Nanobody against a winged helix-turn-helix protein: learning the interface one variant at a time

The target is a winged helix-turn-helix domain-containing protein from Providencia, and the sequence shown may be only one domain of it. Proteins with this fold often bind DNA. The binder is a nanobody, a single antibody domain that usually grips its target through three loops, CDR1, CDR2 and CDR3. Nothing here was measured in a laboratory: structures and binding outcomes alike are computed predictions.

Target sequence: MTDLPTVQNLMDNIDYNEKESMILLSGNVVYNPLKRTLSREKNVVNLSENESCLLKLLLIKTNSKREVMYEIWEKRGTIVTESSYYKLVRQLRQSFKKVDSMKI

Starting binder sequence: QVQLVESGGGSVQAGGSLRLSCAASGSTSSIKVMAWFRQAPGKGREGVAVIGSGTYYFDAVKGRFTISQDNAKNTLYLQMNSLKPEDTAMYYCAASTSDIVPLNNGGLSSWAYWGQGTQVTVSS

The predicted pose of the binder on its target:
């Protein structure tokens, strides 16, 4: 699966609102859903709309590949293959690696 | 059950320093993340600094404040240098048993443990 954290019980305890919620992930990486950014210290990485959407889904609950494909593409009328899913997951992983390794 | 008690607040002039402490007691081995938050009069509670596997500082305090813990993780510290009038607030210690936590506003109820706060007042 991804290296991204899954949110086991935070769904019931988080009053998630795109305007209000910055989220600490795995120690010192902060996700800002409004700006669609990951940040670590001075490093900031921009996420695509789909990367940010994927991250939000993963924070709410554990998702199957099929559920992700439905929520991101099929719900909006776009038919995609599993390669689109794997590409998106890889893009998000690369964004996390980038924020962790970037220098100012 | 974890209990958190802040201390070290007080009044200082701008440019001064204070060190806040947060004593944790009870089942402290379950704590994964600790943080300092603050709330100024008429404003929402906002993050200051977070410590877990690493540290995170909000922009308003970067370079001026340092968060740290003792080796047993029984005491959380906030060293506050170069204090400004806008740092005036009630400062709260918080702890979570999760390493994924919200850092502002509507998600703050997800933090399992909170102290009662210690007042910091910075006069010009």
């Amino acid at each position: 699966m991804t290296d991204l954290p899954t949110v086991q019980n935070l769904m019931d305890n988080i009053d998630y609102n795109e305007k209000e919620s910055m989220i600490l992930l795995s120690g010192n990486v902060v996700y800002n859903p409004l700006k669609r950014t990951l940040s670590r210290e001075k490093n900031v990485v921009n996420l695509s709309e789909n990367e940010s959407c994927l991250l939000k889904l993963l924070l709410i609950k554990t998702n199957s590949k099929r559920e992700v494909m439905y929520e991101i593409w099929e719900k909006r009328g776009t038919i995609v293959t599993e390669s689109s899913y794997y590409k998106l997951v890889r893009q998000l992983r690369q964004s996390f690696k980038k924020v962790d390794s970037m220098k100012i | 059950q974890v209990q958190l008690v802040e201390s070290g607040g007080g009044s200082v002039q701008a440019g001064g320093s204070l060190r806040l402490s947060c004593a944790a007691s009870g089942s402290t081995s379950s704590i994964k993340v600790m943080a300092w938050f603050r709330q100024a009069p008429g404003k929402g509670r906002e993050g200051v600094a977070v410590i877990g596997s690493g540290t995170y500082y909000f922009d308003a305090v970067k370079g001026r404040f340092t968060i740290s813990q003792d080796n047993a993780k029984n005491t959380l510290y906030l060293q506050m240098n170069s204090l400004k009038p806008e740092d005036t607030a009630m400062y709260y210690c918080a702890a979570s048993t999760s390493d994924i936590v919200p850092l502002n506003n509507g998600g703050l109820s997800s933090w399992a443990y909170w102290g009662q706060g210690t007042q910091v007042t910075v006069s010009s």

Numbering runs sequentially along each chain. The site on the target combines a strand stretch, Ile23 to Ser26 with Asn28 and Val30, and neighbouring loops, including Leu10 to Asp15 and Glu18 to Met22. It therefore offers greasy side chains, exposed backbone and some acidic groups. In the starting model, binder CDR3 lies along the strand: Asp99, Val101 and Leu103 pair backbone to backbone with target Ser26, Leu24 and Met22. Each variant below is built on the incumbent, the best design so far. Try to guess each answer before reading on.

1. Briefly: G106N + G107V and predicted binding? Both swaps sit in CDR3 of the binder. Gly106 has no steady target contact, and Gly107 only grazes target Asn13. The answer: impairs it, and the incumbent stays. The model cannot place this variant reliably, so no new contacts can be read. Perhaps the loop tolerates added side chains poorly here, but the pair doesn't show which swap matters.

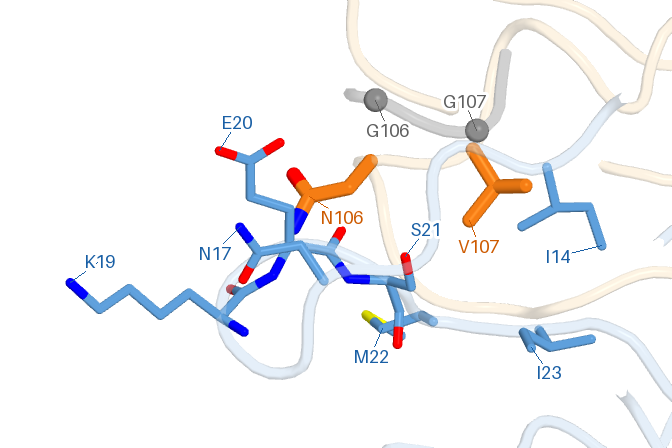
Close-up of G106N + G107V laid onto the earlier design's pose, with the old side chains gray, the new ones orange and target residues, including Asn17, Glu20 and Met22, blue. These views use one predicted model apiece and draw its polar contacts as dashes; the description keeps to bonds found in a majority of the models.

2. Is complex formation with the target predicted to be favoured or disfavoured by T55Q + G107Y? Thr55, in CDR2, lightly touches target Asn28, while Gly107 again brushes Asn13. Disfavoured, so the incumbent is unchanged. The predicted placement is too uncertain to give new contacts. Tyr is much bulkier than Gly, which may disturb CDR3, though Gln55 could equally be responsible.

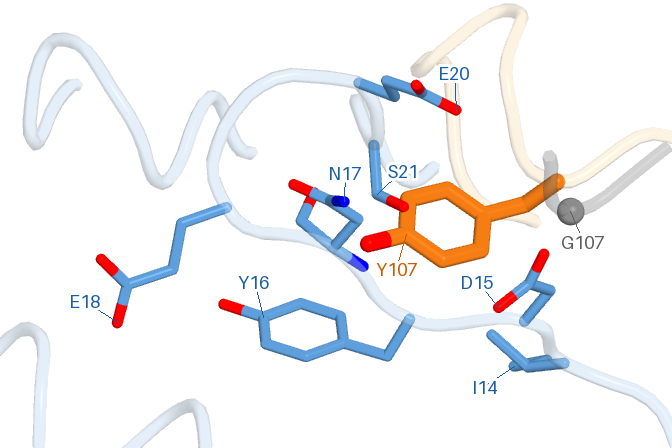
Close-up of G107Y laid onto the earlier design's pose, near target residues Ile14, Asp15, Asn17 and Glu18.

3. Could Y56T give the binder a tighter predicted hold on the target? Tyr56, in CDR2, rests its ring against target Val30. No, the hold stays similar, and the incumbent keeps Tyr56. Thr56 gives up that packing and hydrogen-bonds to target Asn28 instead. A likely reading is that a small polar side chain repays in one contact roughly what the aromatic ring earned in another.

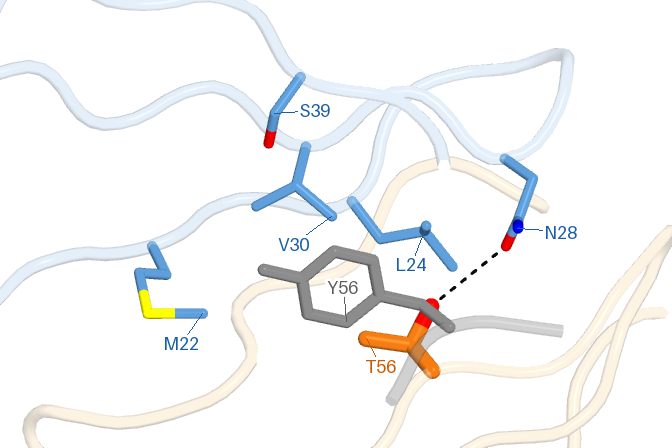
Close-up of Y56T, with target residues Met22, Leu24, Asn28 and Val30.

4. Is I100F + S109D a predicted upgrade? Both positions are in CDR3. Ile100 nestles against target Pro5, Leu10 and Leu25, and Ser109 just meets Asn13. No, a downgrade; the incumbent remains. The variant has no dependable pose from which to read contacts. Phe is greasy like Ile but larger, so it may not fit the same pocket. Asp109 came along too, so the blame can't be assigned.

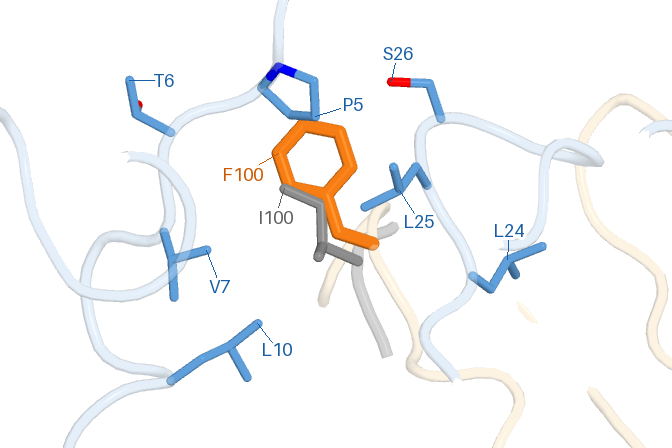
Close-up of I100F laid onto the earlier design's pose, near target residues Pro5, Leu10, Leu24 and Leu25.

5. Is it true, as my colleague thinks, that the N105T + L108G + S110Q variant is predicted to bind more poorly than the incumbent? All three swaps are in CDR3. Asn105 and Leu108 have no lasting target contact, and Ser110 skims Leu10 and Asn13. No, it is predicted to bind more strongly, and all three swaps are carried forward. Gly108 now lightly touches Asn13, and Gln110 touches Leu10 and Ile14. Elsewhere, Gly54 gains a backbone-to-backbone hydrogen bond with target Gly27, while Ile100 loses Pro5. These modest changes don't say which swap helps.

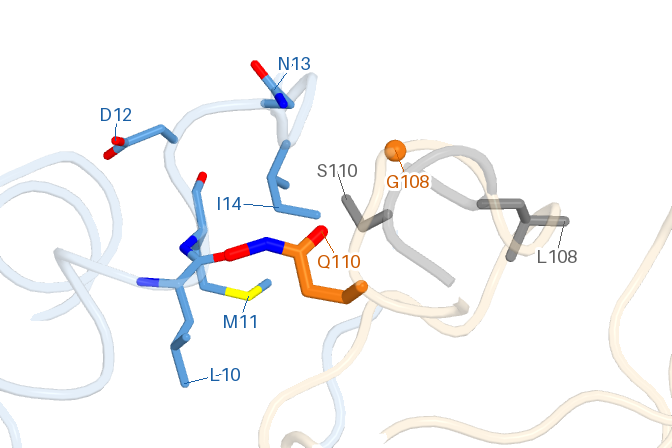
Close-up of L108G + S110Q, with target residues Leu10, Asn13 and Ile14.

6. Briefly: S98L + P102V + L103I and predicted binding? These are CDR3 swaps again. Ser98 has no steady contact, Pro102 glances off target Met22 and Ile23, and Leu103 packs on Met22, Ile23, Leu24 and Val30 while its backbone pairs with Met22. No real effect, so the incumbent stays. Ile103 keeps the backbone pairing and most of the packing, losing Ile23. Val102 adds light touches to Ile14 and Ser21, Leu98 still finds no partner, and the Gly54 bond to Gly27 disappears. Leu and Ile are similarly greasy, which probably helps explain the small change.

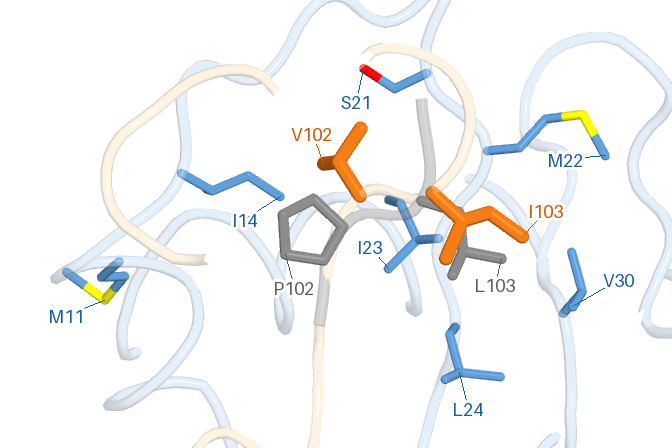
Close-up of P102V + L103I, with target residues Ile14, Met22, Ile23, Leu24 and Val30.

7. Is complex formation with the target predicted to be favoured or disfavoured by V33I + S53D + G54M? Val33, in CDR1, lightly meets target Leu24. In CDR2, the Ser53 side chain hydrogen-bonds to the backbone of Ser26, and Gly54 pairs its backbone with Gly27. Strongly disfavoured; the incumbent holds its place. No trustworthy pose emerges. Replacing Gly54 with bulky Met may disrupt the close backbone approach, but three swaps at once leave the cause open.

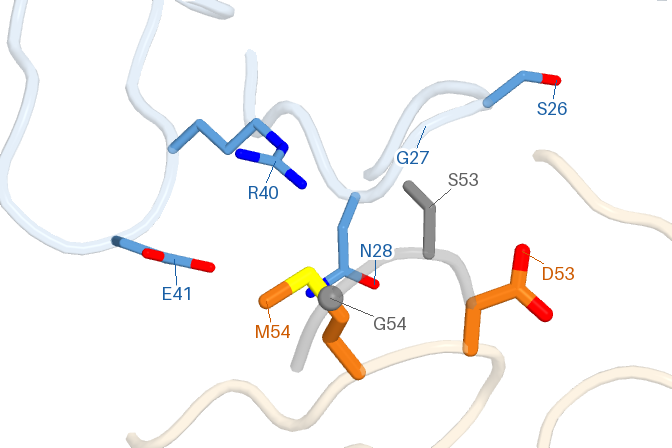
Close-up of S53D + G54M, with target residues Ser26, Gly27 and Asn28.

8. Could G108E give the binder a tighter predicted hold on the target? Gly108, in CDR3, makes only slight contact with target Asn13. No, a much looser hold, and the incumbent keeps Gly108. The new side chain's contacts can't be read with any confidence. This swap stands alone, so the predicted loss belongs to it. Glu adds both bulk and negative charge near a target loop that already carries Asp12 and Asp15, a likely source of trouble.

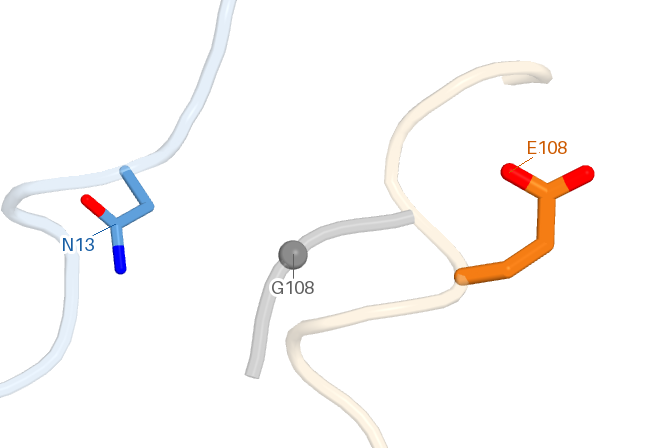
Close-up of G108E laid onto the earlier design's pose, with target residue Asn13.

9. Is G52S + N104S a predicted upgrade? Gly52, in CDR2, brushes target Gly27; Asn104, in CDR3, packs on Glu20 and Ser21. Yes, an upgrade, and both swaps are carried forward. Ser52 hydrogen-bonds to target Asn28. Ser104 bonds through its side chain to Ser21 and to the backbones of Ser21 and Met22, and through its own backbone to Glu20. Nearby, Thr105 gains a backbone bond to Glu20, Pro102 packs on Glu20, and Asp99 trades its backbone pairing with Ser26 for a side-chain bond. Gly54 loses its bond to Gly27. Small polar groups seem to suit this polar rim, but the two swaps are not yet separated.

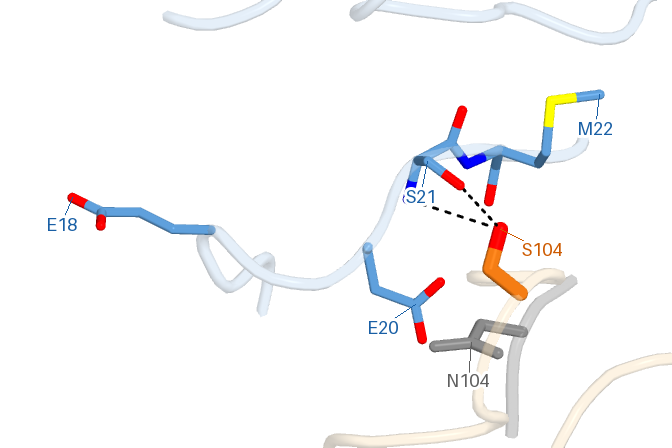
Close-up of N104S, with target residues Glu18, Glu20, Ser21 and Met22.

10. Is it true, as my colleague thinks, that the G54D + I100A + S109P variant is predicted to bind more poorly than the incumbent? Gly54 grazes target Asn28, Ile100 packs on Met11, Asp12, Ile14 and Leu25, and Ser109 grazes Asp15. Yes, your colleague is right, and by a wide margin; the incumbent stays. The predicted arrangement is too unsure to interpret. Ala100 offers much less greasy surface than Ile, a plausible contributor among three swaps.

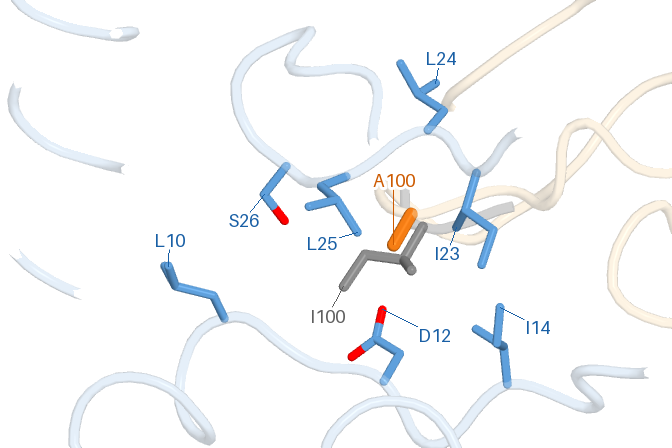
Close-up of I100A laid onto the earlier design's pose, near target residues Leu10, Asp12, Ile14 and Leu25.

11. Briefly: S52T + I100N + P102I and predicted binding? Ser52 hydrogen-bonds to target Asn28, Ile100 packs on Met11, Asp12, Ile14 and Leu25, and Pro102 rests on Glu20. Severely impairs it, so nothing changes in the incumbent. Once more there is no firm pose. Asn100 puts a polar group where a greasy one sat beside Ile14 and Leu25, which may cost packing, though the other swaps could contribute.

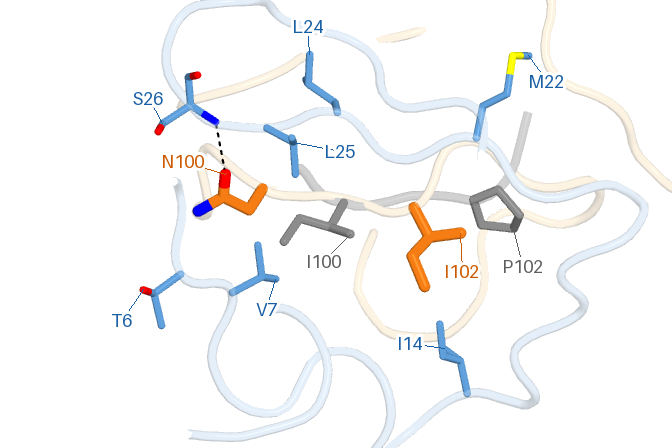
Close-up of I100N + P102I, with target residues Ile14, Met22, Leu24 and Leu25.

12. Is complex formation with the target predicted to be favoured or disfavoured by I100F + T105I + G108L? All are in CDR3. Ile100 has the same packing as before, Thr105 hydrogen-bonds to target Glu20 through both backbone and side chain, and Gly108 brushes Asp15. Strongly disfavoured; the incumbent survives. The model settles on no clear placement. Ile105 cannot make the side-chain hydrogen bond that Thr105 made, one possible cost among several.

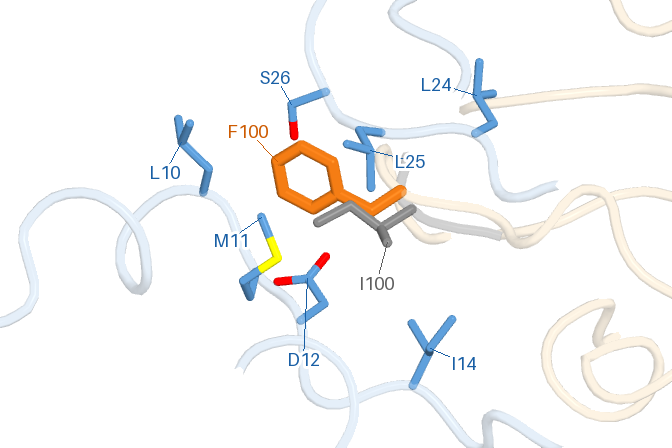
Close-up of I100F laid onto the earlier design's pose, near target residues Met11, Asp12, Ile14 and Leu25.

13. Could F58M + G108Y give the binder a tighter predicted hold on the target? Phe58, in CDR2, packs on target Met22, and Gly108 lightly meets Asp15. No, a far looser hold, and both old residues stay. The variant's contacts remain unresolved. Met is greasy but lacks Phe's aromatic ring, and Tyr is far bulkier than Gly; either change might matter.

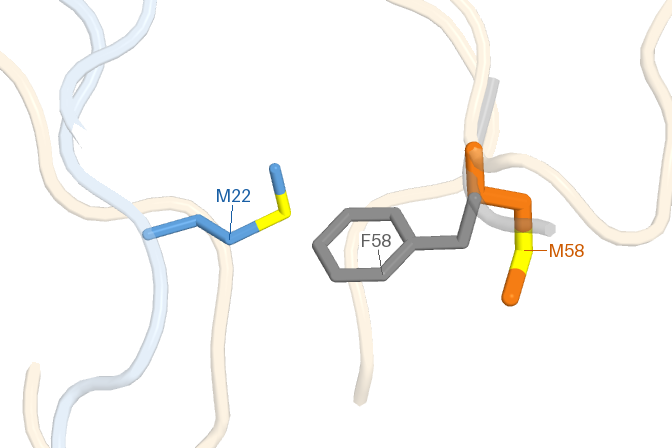
Close-up of F58M, with target residue Met22.

14. Is V33A + G108L a predicted upgrade? Val33, in CDR1, packs on target Leu24, while Gly108 skirts Asp15. No, a steep downgrade; the incumbent is retained. No new contacts can be trusted. Ala33 would offer Leu24 less greasy surface, but Leu108 also adds bulk where Gly sat, so the loss can't be pinned on either swap.

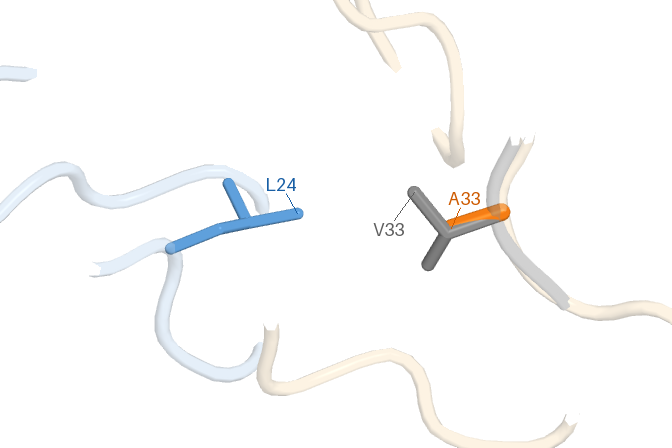
Close-up of V33A laid onto the earlier design's pose, with target residue Leu24.

15. Is it true, as my colleague thinks, that the S104N variant is predicted to bind more poorly than the incumbent? Ser104 carries the hydrogen bonds to Glu20, Ser21 and Met22 described above. No, it is predicted to bind more strongly, and Asn104 is carried forward. Asn104 packs on target Glu18 and Ser21, bonds to Ser21 through its backbone, and reaches the backbone of Met22 with its side chain. Leu103 adds a backbone bond to Ser21, while Pro102 and Thr105 lose their contacts with Glu20. Asn is longer than Ser yet still polar, which may suit this spot better.

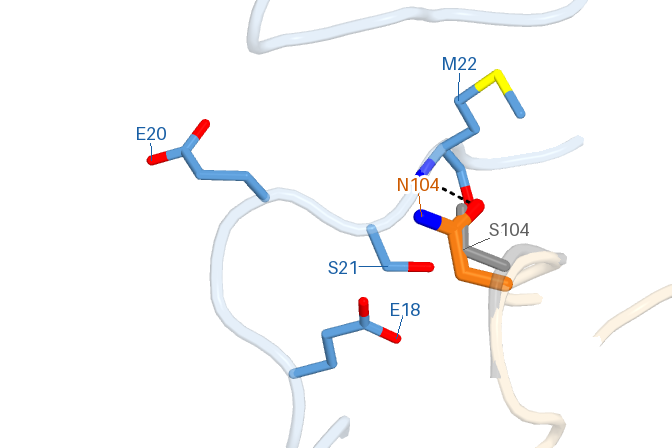
Close-up of S104N, with target residues Glu18, Glu20, Ser21 and Met22.

16. Briefly: P102T and predicted binding? Pro102, in CDR3, lightly touches target Ile14, Ser21, Met22 and Ile23. Impairs it, and the incumbent keeps Pro102. Yet Thr102 hydrogen-bonds to Glu18 and packs on Ser21, and Thr105 gains a backbone bond to Glu18. The contacts don't explain the loss; a longer list of bonds is no guarantee of a better prediction.

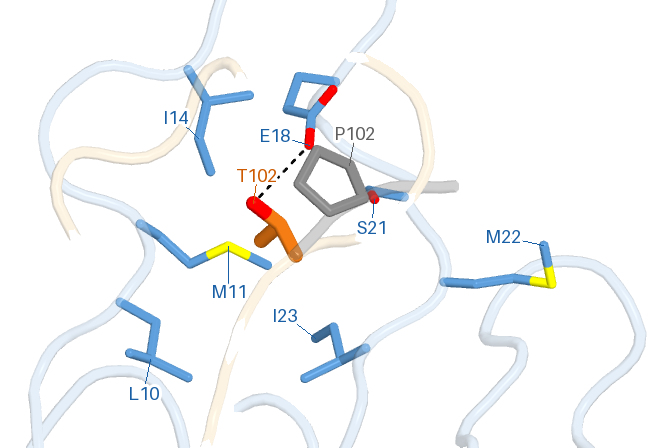
Close-up of P102T, with target residues Ile14, Glu18, Ser21, Met22 and Ile23.

The overall best is the variant from paragraph 15. It differs from the start by G52S + N105T + L108G + S110Q, with Asn104 back to its original identity, and is predicted to bind far better than the start.

Final binder sequence: QVQLVESGGGSVQAGGSLRLSCAASGSTSSIKVMAWFRQAPGKGREGVAVISSGTYYFDAVKGRFTISQDNAKNTLYLQMNSLKPEDTAMYYCAASTSDIVPLNTGGGSQWAYWGQGTQVTVSS

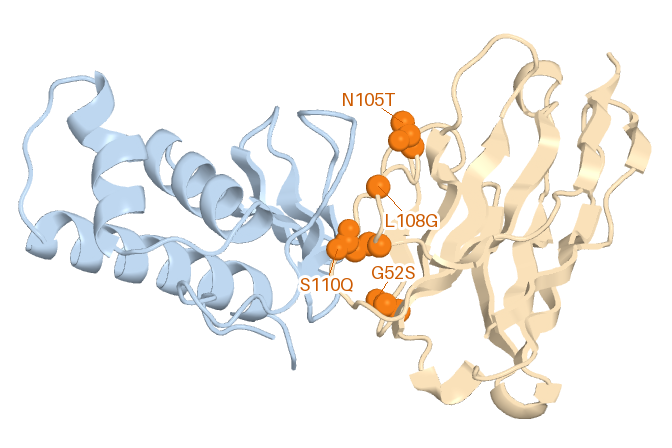
The whole final complex, with the target pale blue, the binder pale orange and the side chains that differ from the start shown as orange spheres.

What does this target want from a binder? The predictions favor a CDR3 that runs along the target strand, with Val101 and Leu103 pairing with the backbones of Leu24 and Met22 and covering the greasy side chains around them. Ile can stand in for Leu103 at little predicted cost. Position 100 appears to want Ile: Phe, Ala and Asn all appeared in losing variants, though never alone.

Around this core, the predictions favor Val33 against Leu24 and Phe58 against Met22, although their replacements were tested only alongside other swaps. Tyr56 is more negotiable, since Thr does about as well.

At the polar rim, Ser52 is the clearest gain. The final design differs from the winner of paragraph 5 only by G52S, so that swap is predicted to help by itself, probably through its bond to Asn28. Asn104 is favored over Ser once Ser52 is present.

What should be avoided? Keep Gly108: Glu alone is predicted to be very harmful, and Leu and Tyr appeared in heavy losses with other swaps. Be wary of side chains at Gly107, keep Pro102 rather than Thr, and change few positions at a time, so that each prediction can teach something.